User: The target is an acylphosphatase from Eubacteriales: MHMPNDIVRYYISFKGRVQGVGFRWRAQTIAHDLGLTGWVRNEYDGSVVMELQGPIVKIYQLIDTLEGDRWIRIEEKYMREIPVEPHETQFRVTG
The starting binder is a nanobody: EVQLVESGGGLVQPGGSLRLSCAASGRTFGIHAMGWFRQAPGQEREFVALIYWSDGSTDYSDSAKGRFTISRDNAKNTVYLQMNSLKPEDTGVYFCAAGVLILTSKIYWGQGTQVTVSS

Predicted structure:
């Protein structure tokens, strides 16, 4: 069980209309404003994957914002908690 | 503040080509991505193409893939959109956008350049 300000890291896979709709730019912008770190990339199968780290409440805020986007349609989402990366300071687009 | 100036729009026949340019000036430190959105009359502004400063990777809308190419000038804060095989449905005002990440995120928009594709 996590408290709202606990620092956690998730691997997240998004499927749906998620490529070709500005997803990576939106994710990077939101992550920057919320102080979240990690990375995001497009996958050859049409999905978008990310690792996202920070306060758990802010992680869910990012996901909610992406789900509310006019152009992005997330149809499936898979999340798995992974170890935190200490000293990570950026959220980057990696591919 | 960041100022964006677009150029290269015009009237072209279907199947033709245009090259749009967008130059960023002012406080351009922290630009992390630039790209293009377009707006047809009576419609909302839609994503066309983006290029990221970190690694030069690109994103394209489905309508742009295979026909449009975004690129950047290595020495300047300038991006280009090469538009080939233009169709009447590409008609609209093309806006340059620049995303800046410093203290908080900001998106700057240009004034737009008209692209008209008609026979």
């Amino acid at each position: 069980m996590h408290m709202p300000n606990d620092i956690v890291r998730y691997y997240i896979s998004f499927k749906g209309r998620v490529q070709g709709v500005g997803f990576r730019w939106r994710a990077q912008t939101i992550a920057h404003d919320l102080g979240l770190t990690g990375w995001v990339r497009n996958e050859y199968d049409g999905s978008v994957v990310m690792e996202l780290q920070g306060p758990i409440v802010k992680i869910y805020q990012l996901i909610d914002t992406l789900e509310g986007d006019r152009w992005i349609r997330i149809e499936e989402k898979y999340m798995r908690e992974i170890p935190v990366e200490p000293h990570e300071t950026q959220f980057r687009v990696t591919g | 503040e960041v100022q964006l100036v677009e150029s290269g729009g015009g009237l072209v026949q279907p199947g033709g080509s245009l090259r749009l340019s967008c130059a960023a000036s002012g406080r351009t430190f922290g630009i992390h991505a630039m790209g293009w959105f377009r707006q047809a009359p009576g419609q909302e502004r839609e994503f066309v193409a983006l290029i990221y400063w970190s690694d030069g990777s690109t994103d394209y809308s489905d309508s742009a893939k295979g026909r449009f190419t975004i690129s950047r000038d290595n020495a300047k804060n300038t991006v280009y959109l090469q538009m080939n095989s233009l169709k009447p449905e590409d008609t609209g005002v093309y806006f340059c956008a620049a995303g800046v990440l410093i203290l908080t995120s900001k998106i700057y928009w240009g004034q737009g350049t008209q692209v008209t594709v008609s026979s």
Where do they meet?

Expert: Around the target helix carrying Arg24, Trp25, Gln28 and His32, and on nearby loops. The binder's Phe37, Leu50, Tyr52 and Ile107 gather around target Trp25, its Asp59 forms a salt bridge with target Arg24, and its CDR3 lies along target His32 and Asp33. Numbering is sequential along each chain, without an antibody scheme. All structures and binding effects here are computed predictions, not laboratory measurements.

User: How does A97V/G99E compare with the starting design?

Expert: It is predicted to bind worse. Ala97 and Gly99 in CDR3 only graze target Trp25, and the variant has no reliable pose. Larger side chains may crowd that indole ring.

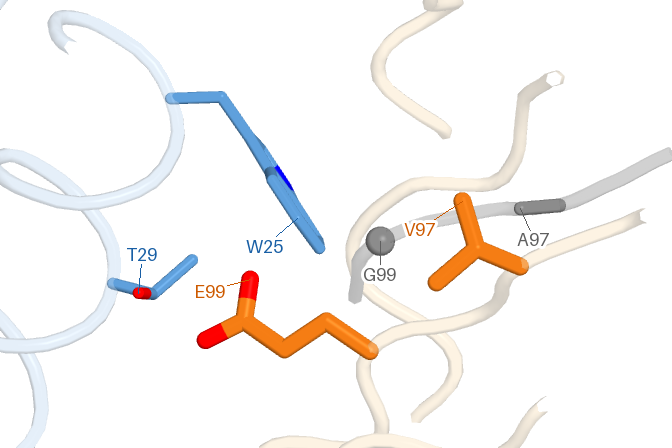
G99E and A97V near target Trp25 and Thr29, with old side chains gray, new ones orange and target residues blue. The close-ups each come from a single predicted structure, whose polar contacts are dashed; a bond that most other predictions lack is treated as absent in the text.

User: What would you expect H32S/L103R to do?

Expert: Probably strengthen binding, so it becomes the baseline. In CDR1, the binder's His32 hydrogen-bonds to target Gln28, which Ser32 merely brushes. In CDR3, Leu103 hardly reaches target His32, whereas Arg103 hydrogen-bonds to it through its own backbone. That bond may help, but neither substitution is tried alone.

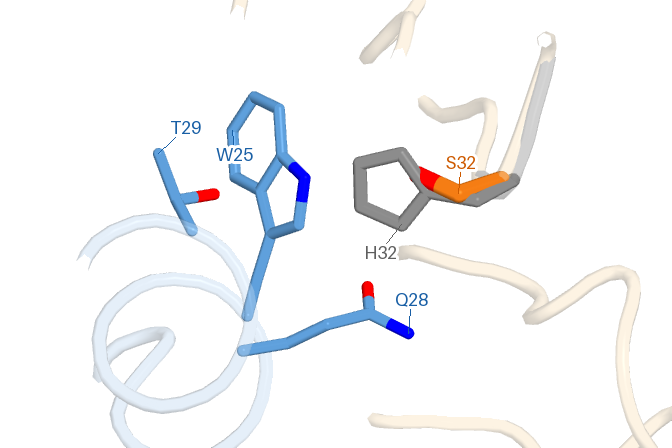
H32S with target Trp25, Gln28 and Thr29.

User: Does L50F/L101Y hurt binding?

Expert: Yes, predicted binding suffers badly. Phe50 in CDR2 keeps leucine's contact with target Trp25, but Tyr101 retains only target His32, where Leu101 also meets Gln28. The binder's Ile102 and Ser105 lose their backbone hydrogen bonds to target His32 and Asp33, suggesting that the added bulk displaces CDR3.

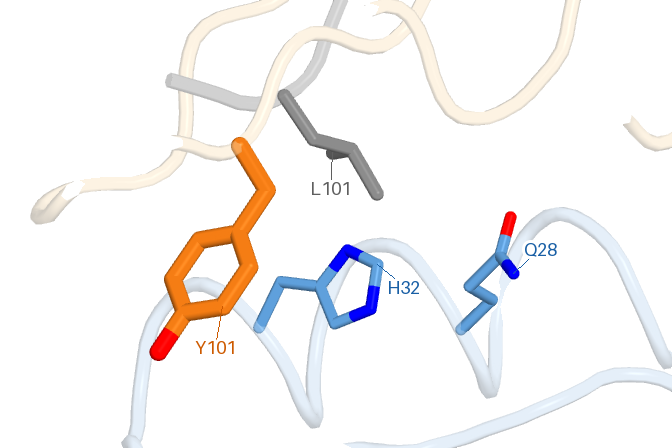
L101Y with target Gln28 and His32.

User: Is S32D/D55P likely to strengthen binding?

Expert: No, it probably weakens it greatly, and no dependable pose emerges. The binder's Ser32 lightly touches target Gln28, and its Asp55 skims target Val93 to Gly95. Such faint contacts explain little, though proline could distort CDR2.

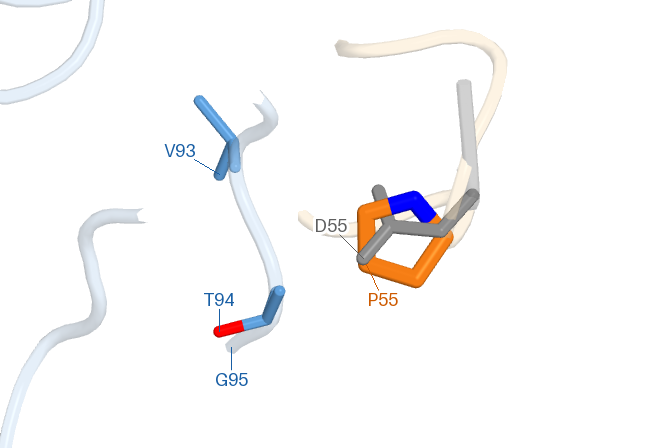
D55P beside target Val93, Thr94 and Gly95.

User: Would L101K/S105T make the binder worse or better?

Expert: Much worse, by prediction, with no credible pose. The binder's Leu101 rests against target Gln28 and His32, while its Ser105 hydrogen-bonds to target Asp33. A new charge and a branched side chain could each unsettle this stretch of CDR3.

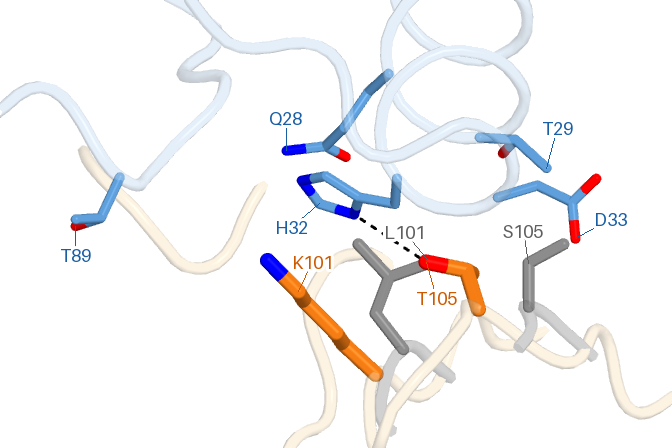
S105T and L101K among target Gln28, Thr29, His32, Asp33 and Thr89.

User: Is the L50F/L101F variant a stronger binder?

Expert: No, it is modelled as far weaker. Phe50 still meets target Trp25, but the binder's Phe37 loses that contact. Phe101 keeps target His32 and gives up Gln28, and the backbone bonds from the binder's Ile102 and Ser105 disappear again. Tyrosine's hydroxyl therefore seems not to be the main problem in L50F/L101Y.

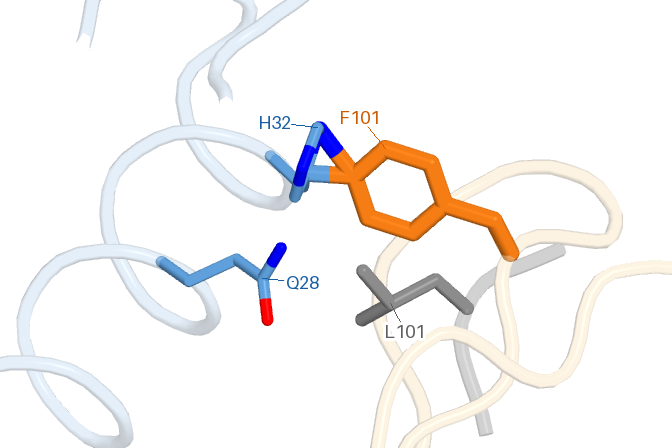
L101F with target Gln28 and His32.

User: How does A97H/G99D compare with the baseline?

Expert: Predicted binding is far worse, and the binder cannot be placed with confidence. As with A97V/G99E, tiny residues at the edge of target Trp25 give way to bulk and a negative charge, which probably fit poorly there.

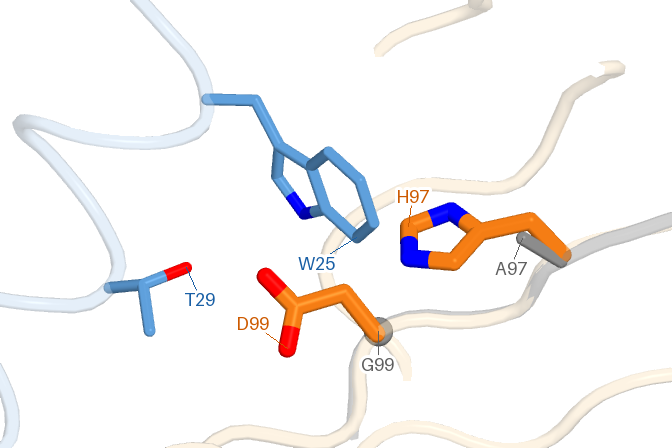
G99D and A97H near target Trp25 and Thr29, with the variant laid onto the earlier design's pose.

User: What would you expect from L101F alone?

Expert: Probably weaker binding. Phe101 adds target Thr29 to leucine's contacts with Gln28 and His32, but the neighboring Ile102 loses its backbone bond to target His32. The ring seems to cost more than it adds. The larger drop with L50F/L101F suggests that Phe50 does further harm.

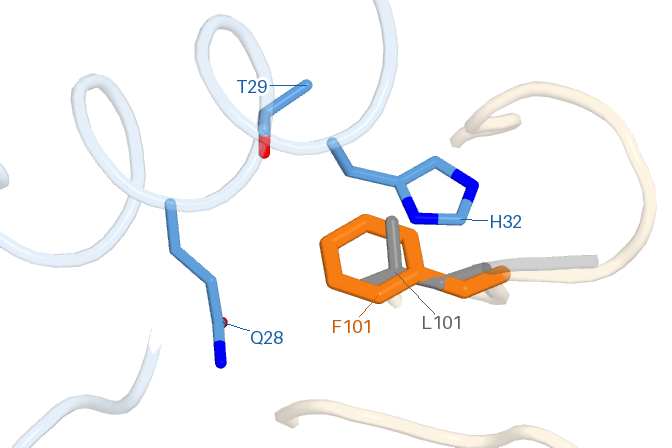
L101F against target Gln28, Thr29 and His32.

User: Does T104S/I107Q hurt binding?

Expert: No, it is predicted to help, and it becomes the baseline. The binder's position 104 stays on the fringe of target His32 and Asp33, and Gln107 lies against target Trp25 as isoleucine does. These contacts don't explain the gain, although a polar tip may suit the surroundings of position 107.

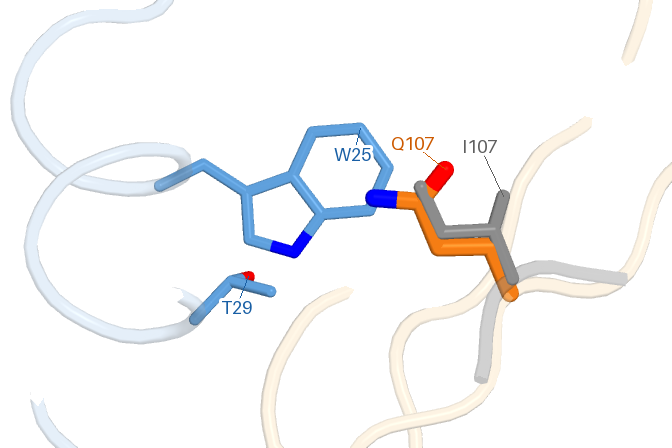
I107Q with target Trp25 and Thr29.

User: Is D59E/S105I likely to strengthen binding?

Expert: No, a large loss is expected, with no trustworthy pose. The binder's Asp59 pairs with target Arg24 and hydrogen-bonds to Asn42, and glutamate keeps the charge but may overreach. Ile105 also lacks the hydroxyl that serine offers target Asp33. Either could be responsible.

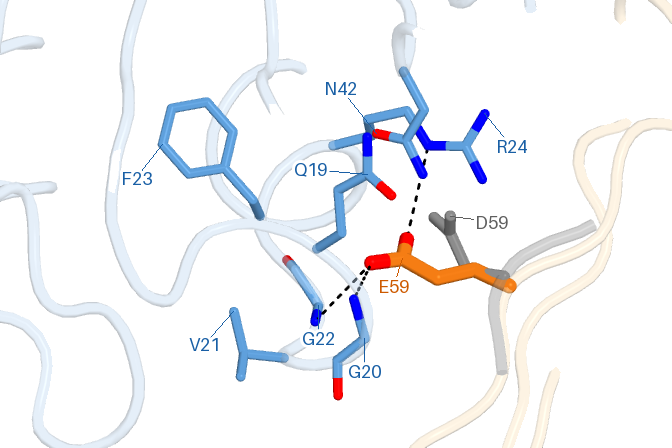
D59E beside target Gln19 through Arg24, and Asn42.

User: Would S104T/Q107T make it worse or better?

Expert: Neither, in the prediction, so the baseline stays. Thr104 remains peripheral to target His32 and Asp33, and Thr107 keeps glutamine's contact with target Trp25. Since restoring Thr104 does not undo the earlier gain, replacing Ile107 with something polar may be what matters.

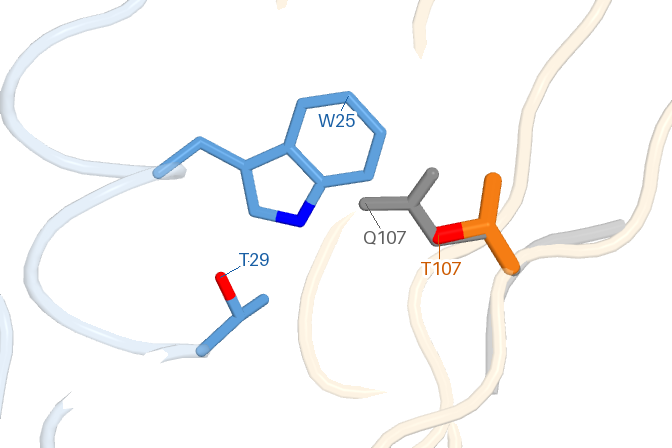
Q107T with target Trp25 and Thr29.

User: Is the L50F/Y52R variant a stronger binder?

Expert: No, it is predicted to be far weaker and finds no convincing pose. The binder's Leu50 sits against target Trp25, while its Tyr52 contacts target Arg24, Trp25 and Val93 and hydrogen-bonds to the Trp25 backbone. Arginine would put a positive charge beside target Arg24, and Phe50 is already suspect.

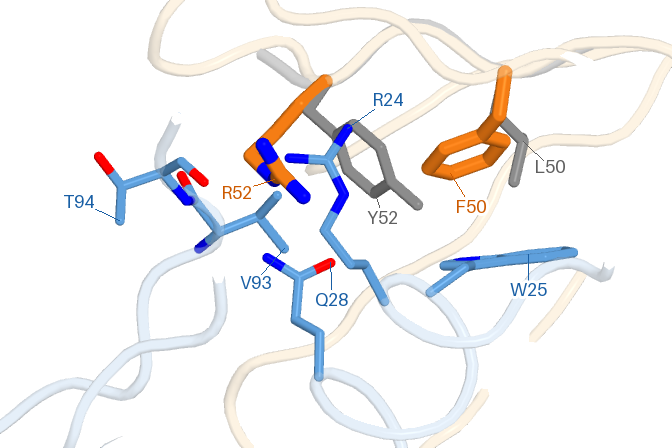
Y52R and L50F near target Arg24, Trp25, Gln28, Val93 and Thr94, with the variant laid onto the earlier design's pose.

User: How does S57Y compare with the baseline?

Expert: It is computed to bind worse. Ser57 in CDR2 only grazes target Arg24, Val93 and Gly95, whereas tyrosine lies against Thr94 and Gly95 and hydrogen-bonds to the Thr94 backbone. However, the binder's Asp55 and Asp59 lose hydrogen bonds to target Gly95 and Asn42, respectively. The ring apparently gains contacts at its neighbors' expense.

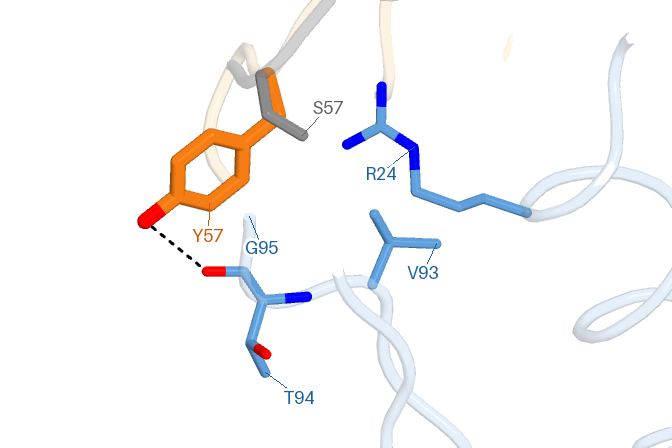
S57Y with target Arg24, Val93, Thr94 and Gly95.

User: What would you expect T58I to do?

Expert: Probably nothing, and the baseline stays. This CDR2 position hydrogen-bonds to target Arg24 through its own backbone, which isoleucine does too, so the side chain seems to matter little.

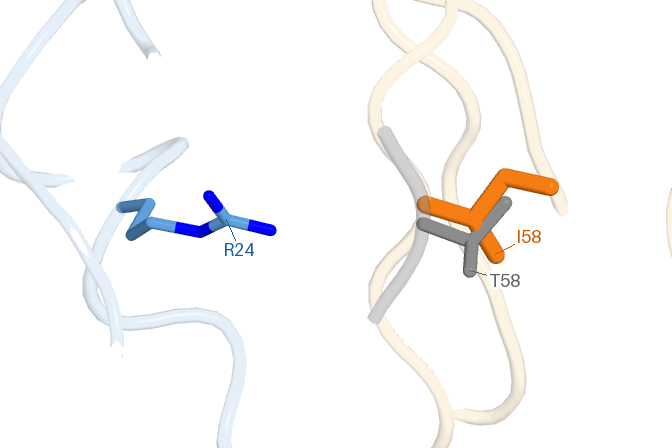
T58I beside target Arg24.

User: Does Y52G/D59F hurt binding?

Expert: Yes, severely in the prediction, leaving no reliable pose. Gly52 removes the binder's ring beside target Arg24 and Trp25, and Phe59 removes the charge that pairs with Arg24. Both plausibly anchor CDR2, but their shares of the loss cannot be separated.

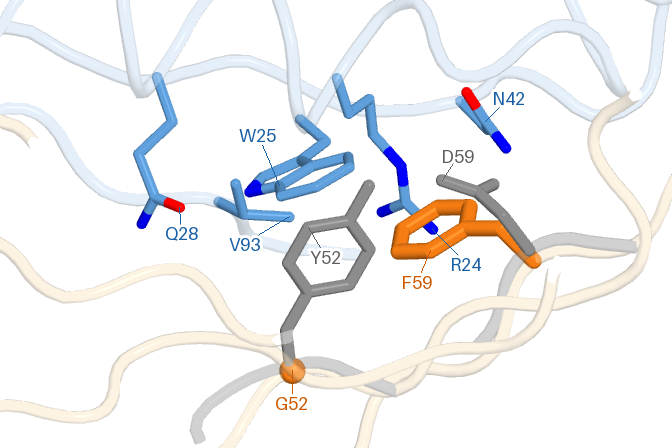
D59F and Y52G near target Arg24, Trp25, Gln28, Asn42 and Val93, with the variant laid onto the earlier design's pose.

User: Is S105Y likely to strengthen binding?

Expert: Yes, a large gain is predicted, and it becomes the baseline. Serine's hydrogen bonding to target Asp33 gives way to a ring lying against target Gln28 and His32, with a bond from the binder's backbone to His32. The pose also shifts: the binder's Ala33 reaches target Trp25, its Glu46 takes over from Glu44 in pairing with target Arg70, and its Phe47 trades target Gly20 for Gly22. The benefit probably combines the ring's broad contact with this reseating.

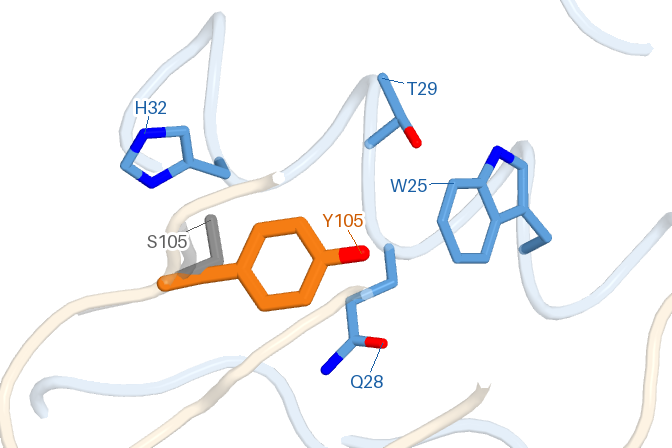
S105Y with target Trp25, Gln28, Thr29 and His32, with the old binder laid onto the new pose.

User: Would S32A/Y52W make it worse or better?

Expert: Far worse, as modelled, with no dependable pose. The binder's Ser32 now hydrogen-bonds to target Gln28, which alanine's side chain cannot do. Tryptophan at 52 lacks tyrosine's hydroxyl and may be too large for the space by target Arg24 and Trp25.

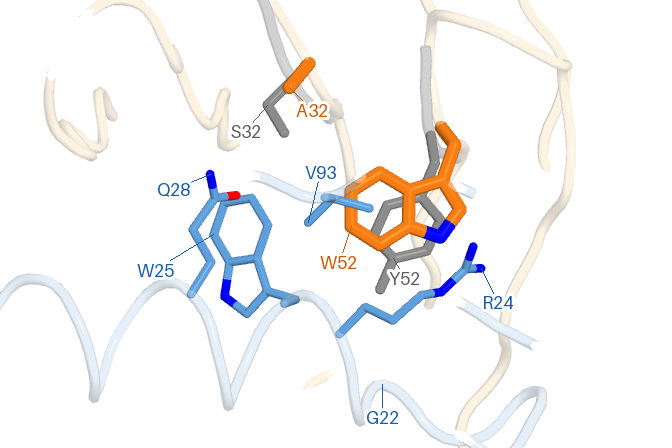
Y52W and S32A near target Gly22, Arg24, Trp25, Gln28 and Val93, with the variant laid onto the earlier design's pose.

User: Is the L101F/I102E variant a stronger binder?

Expert: No, it is predicted to be weaker. In the shifted pose, Leu101 contacts target Gln90 and Arg92, and Phe101 adds Gln28 and Phe91. But Glu102 loses isoleucine's backbone bond to target Gln90, while the binder's Ser32 lets go of target Gln28 and its Tyr52 loses packing against Trp25. This echoes L101F alone, though glutamate may contribute.

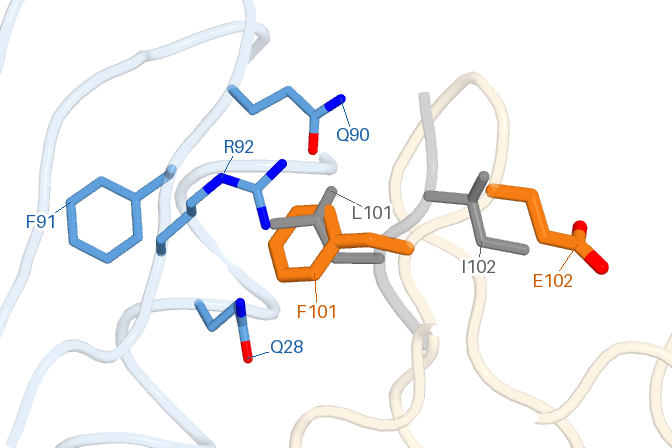
L101F and I102E with target Gln28, Gln90, Phe91 and Arg92.

User: How does Y105Q compare with the baseline?

Expert: It is expected to bind far worse. Gln105 keeps both the packing and the backbone bond with target His32 but loses Gln28. Farther away, the binder's Phe47 and Asp59 lose contact with target Trp71 and Val21, respectively. Tyrosine's ring seems to steady the whole pose by spanning a turn of the helix.

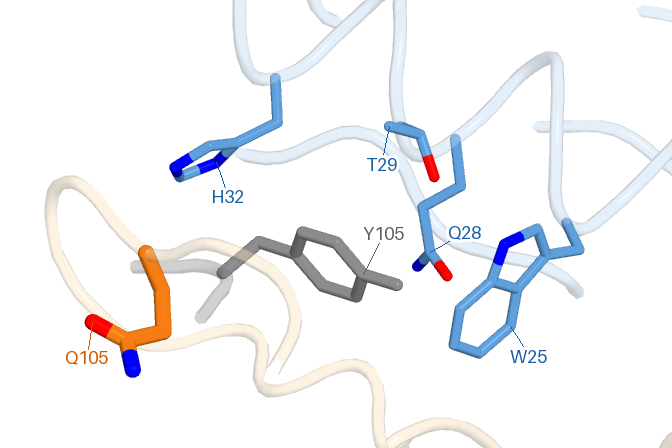
Y105Q with target Trp25, Gln28, Thr29 and His32.

User: Which design is best overall?

Expert: The one carrying H32S/L103R/T104S/S105Y/I107Q, which has a confidently modelled interface and is predicted to bind far better than the start: EVQLVESGGGLVQPGGSLRLSCAASGRTFGISAMGWFRQAPGQEREFVALIYWSDGSTDYSDSAKGRFTISRDNAKNTVYLQMNSLKPEDTGVYFCAAGVLIRSYKQYWGQGTQVTVSS

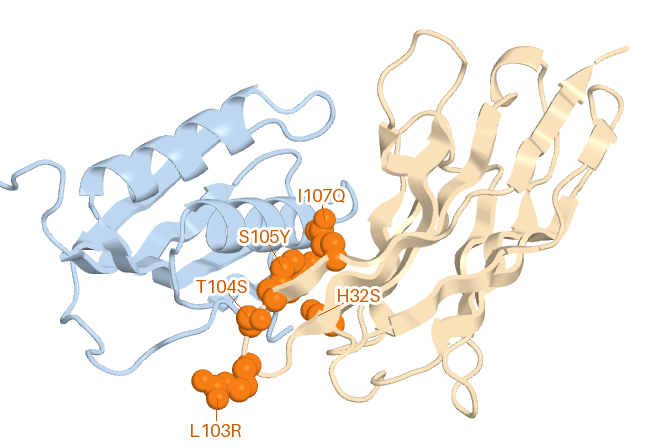
The whole final complex, with the target pale blue, the binder pale orange and side chains that differ from the start as orange spheres.

User: What does this target want from a binder?

Expert: The predictions favor a close fit around target Trp25, supplied by the binder's Ala33, Phe37, Leu50, Tyr52 and Ala97. Binder position 107 appears to prefer a polar residue, and Gln107 both contacts that ring and hydrogen-bonds to target Thr29.

The clearest preference is for tyrosine at binder position 105, across target Gln28 and His32. Nearby, the binder's Ser32 hydrogen-bonds to target Gln28, and its Leu101 meets target Gln90 and Arg92, while Ile102 and Arg103 hold Gln90 through their backbones.

The target's arginines are met by acidic binder residues: Arg24 by Asp55 and Asp59, Arg70 by Glu46, and Arg17 by Asp62. The binder's Phe47 covers target Val21, Gly22 and Trp71. Binder positions 58 and 104 tolerate the modest changes tried.

The predictions disfavor aromatic rings at binder positions 57 and 101, and probably 50, as well as glutamine in place of Tyr105. Enlarging Ala97 and Gly99 or replacing Tyr52 or Asp59 also looks risky, though that evidence comes only from paired substitutions. Added contacts tend not to pay when they cost neighboring hydrogen bonds.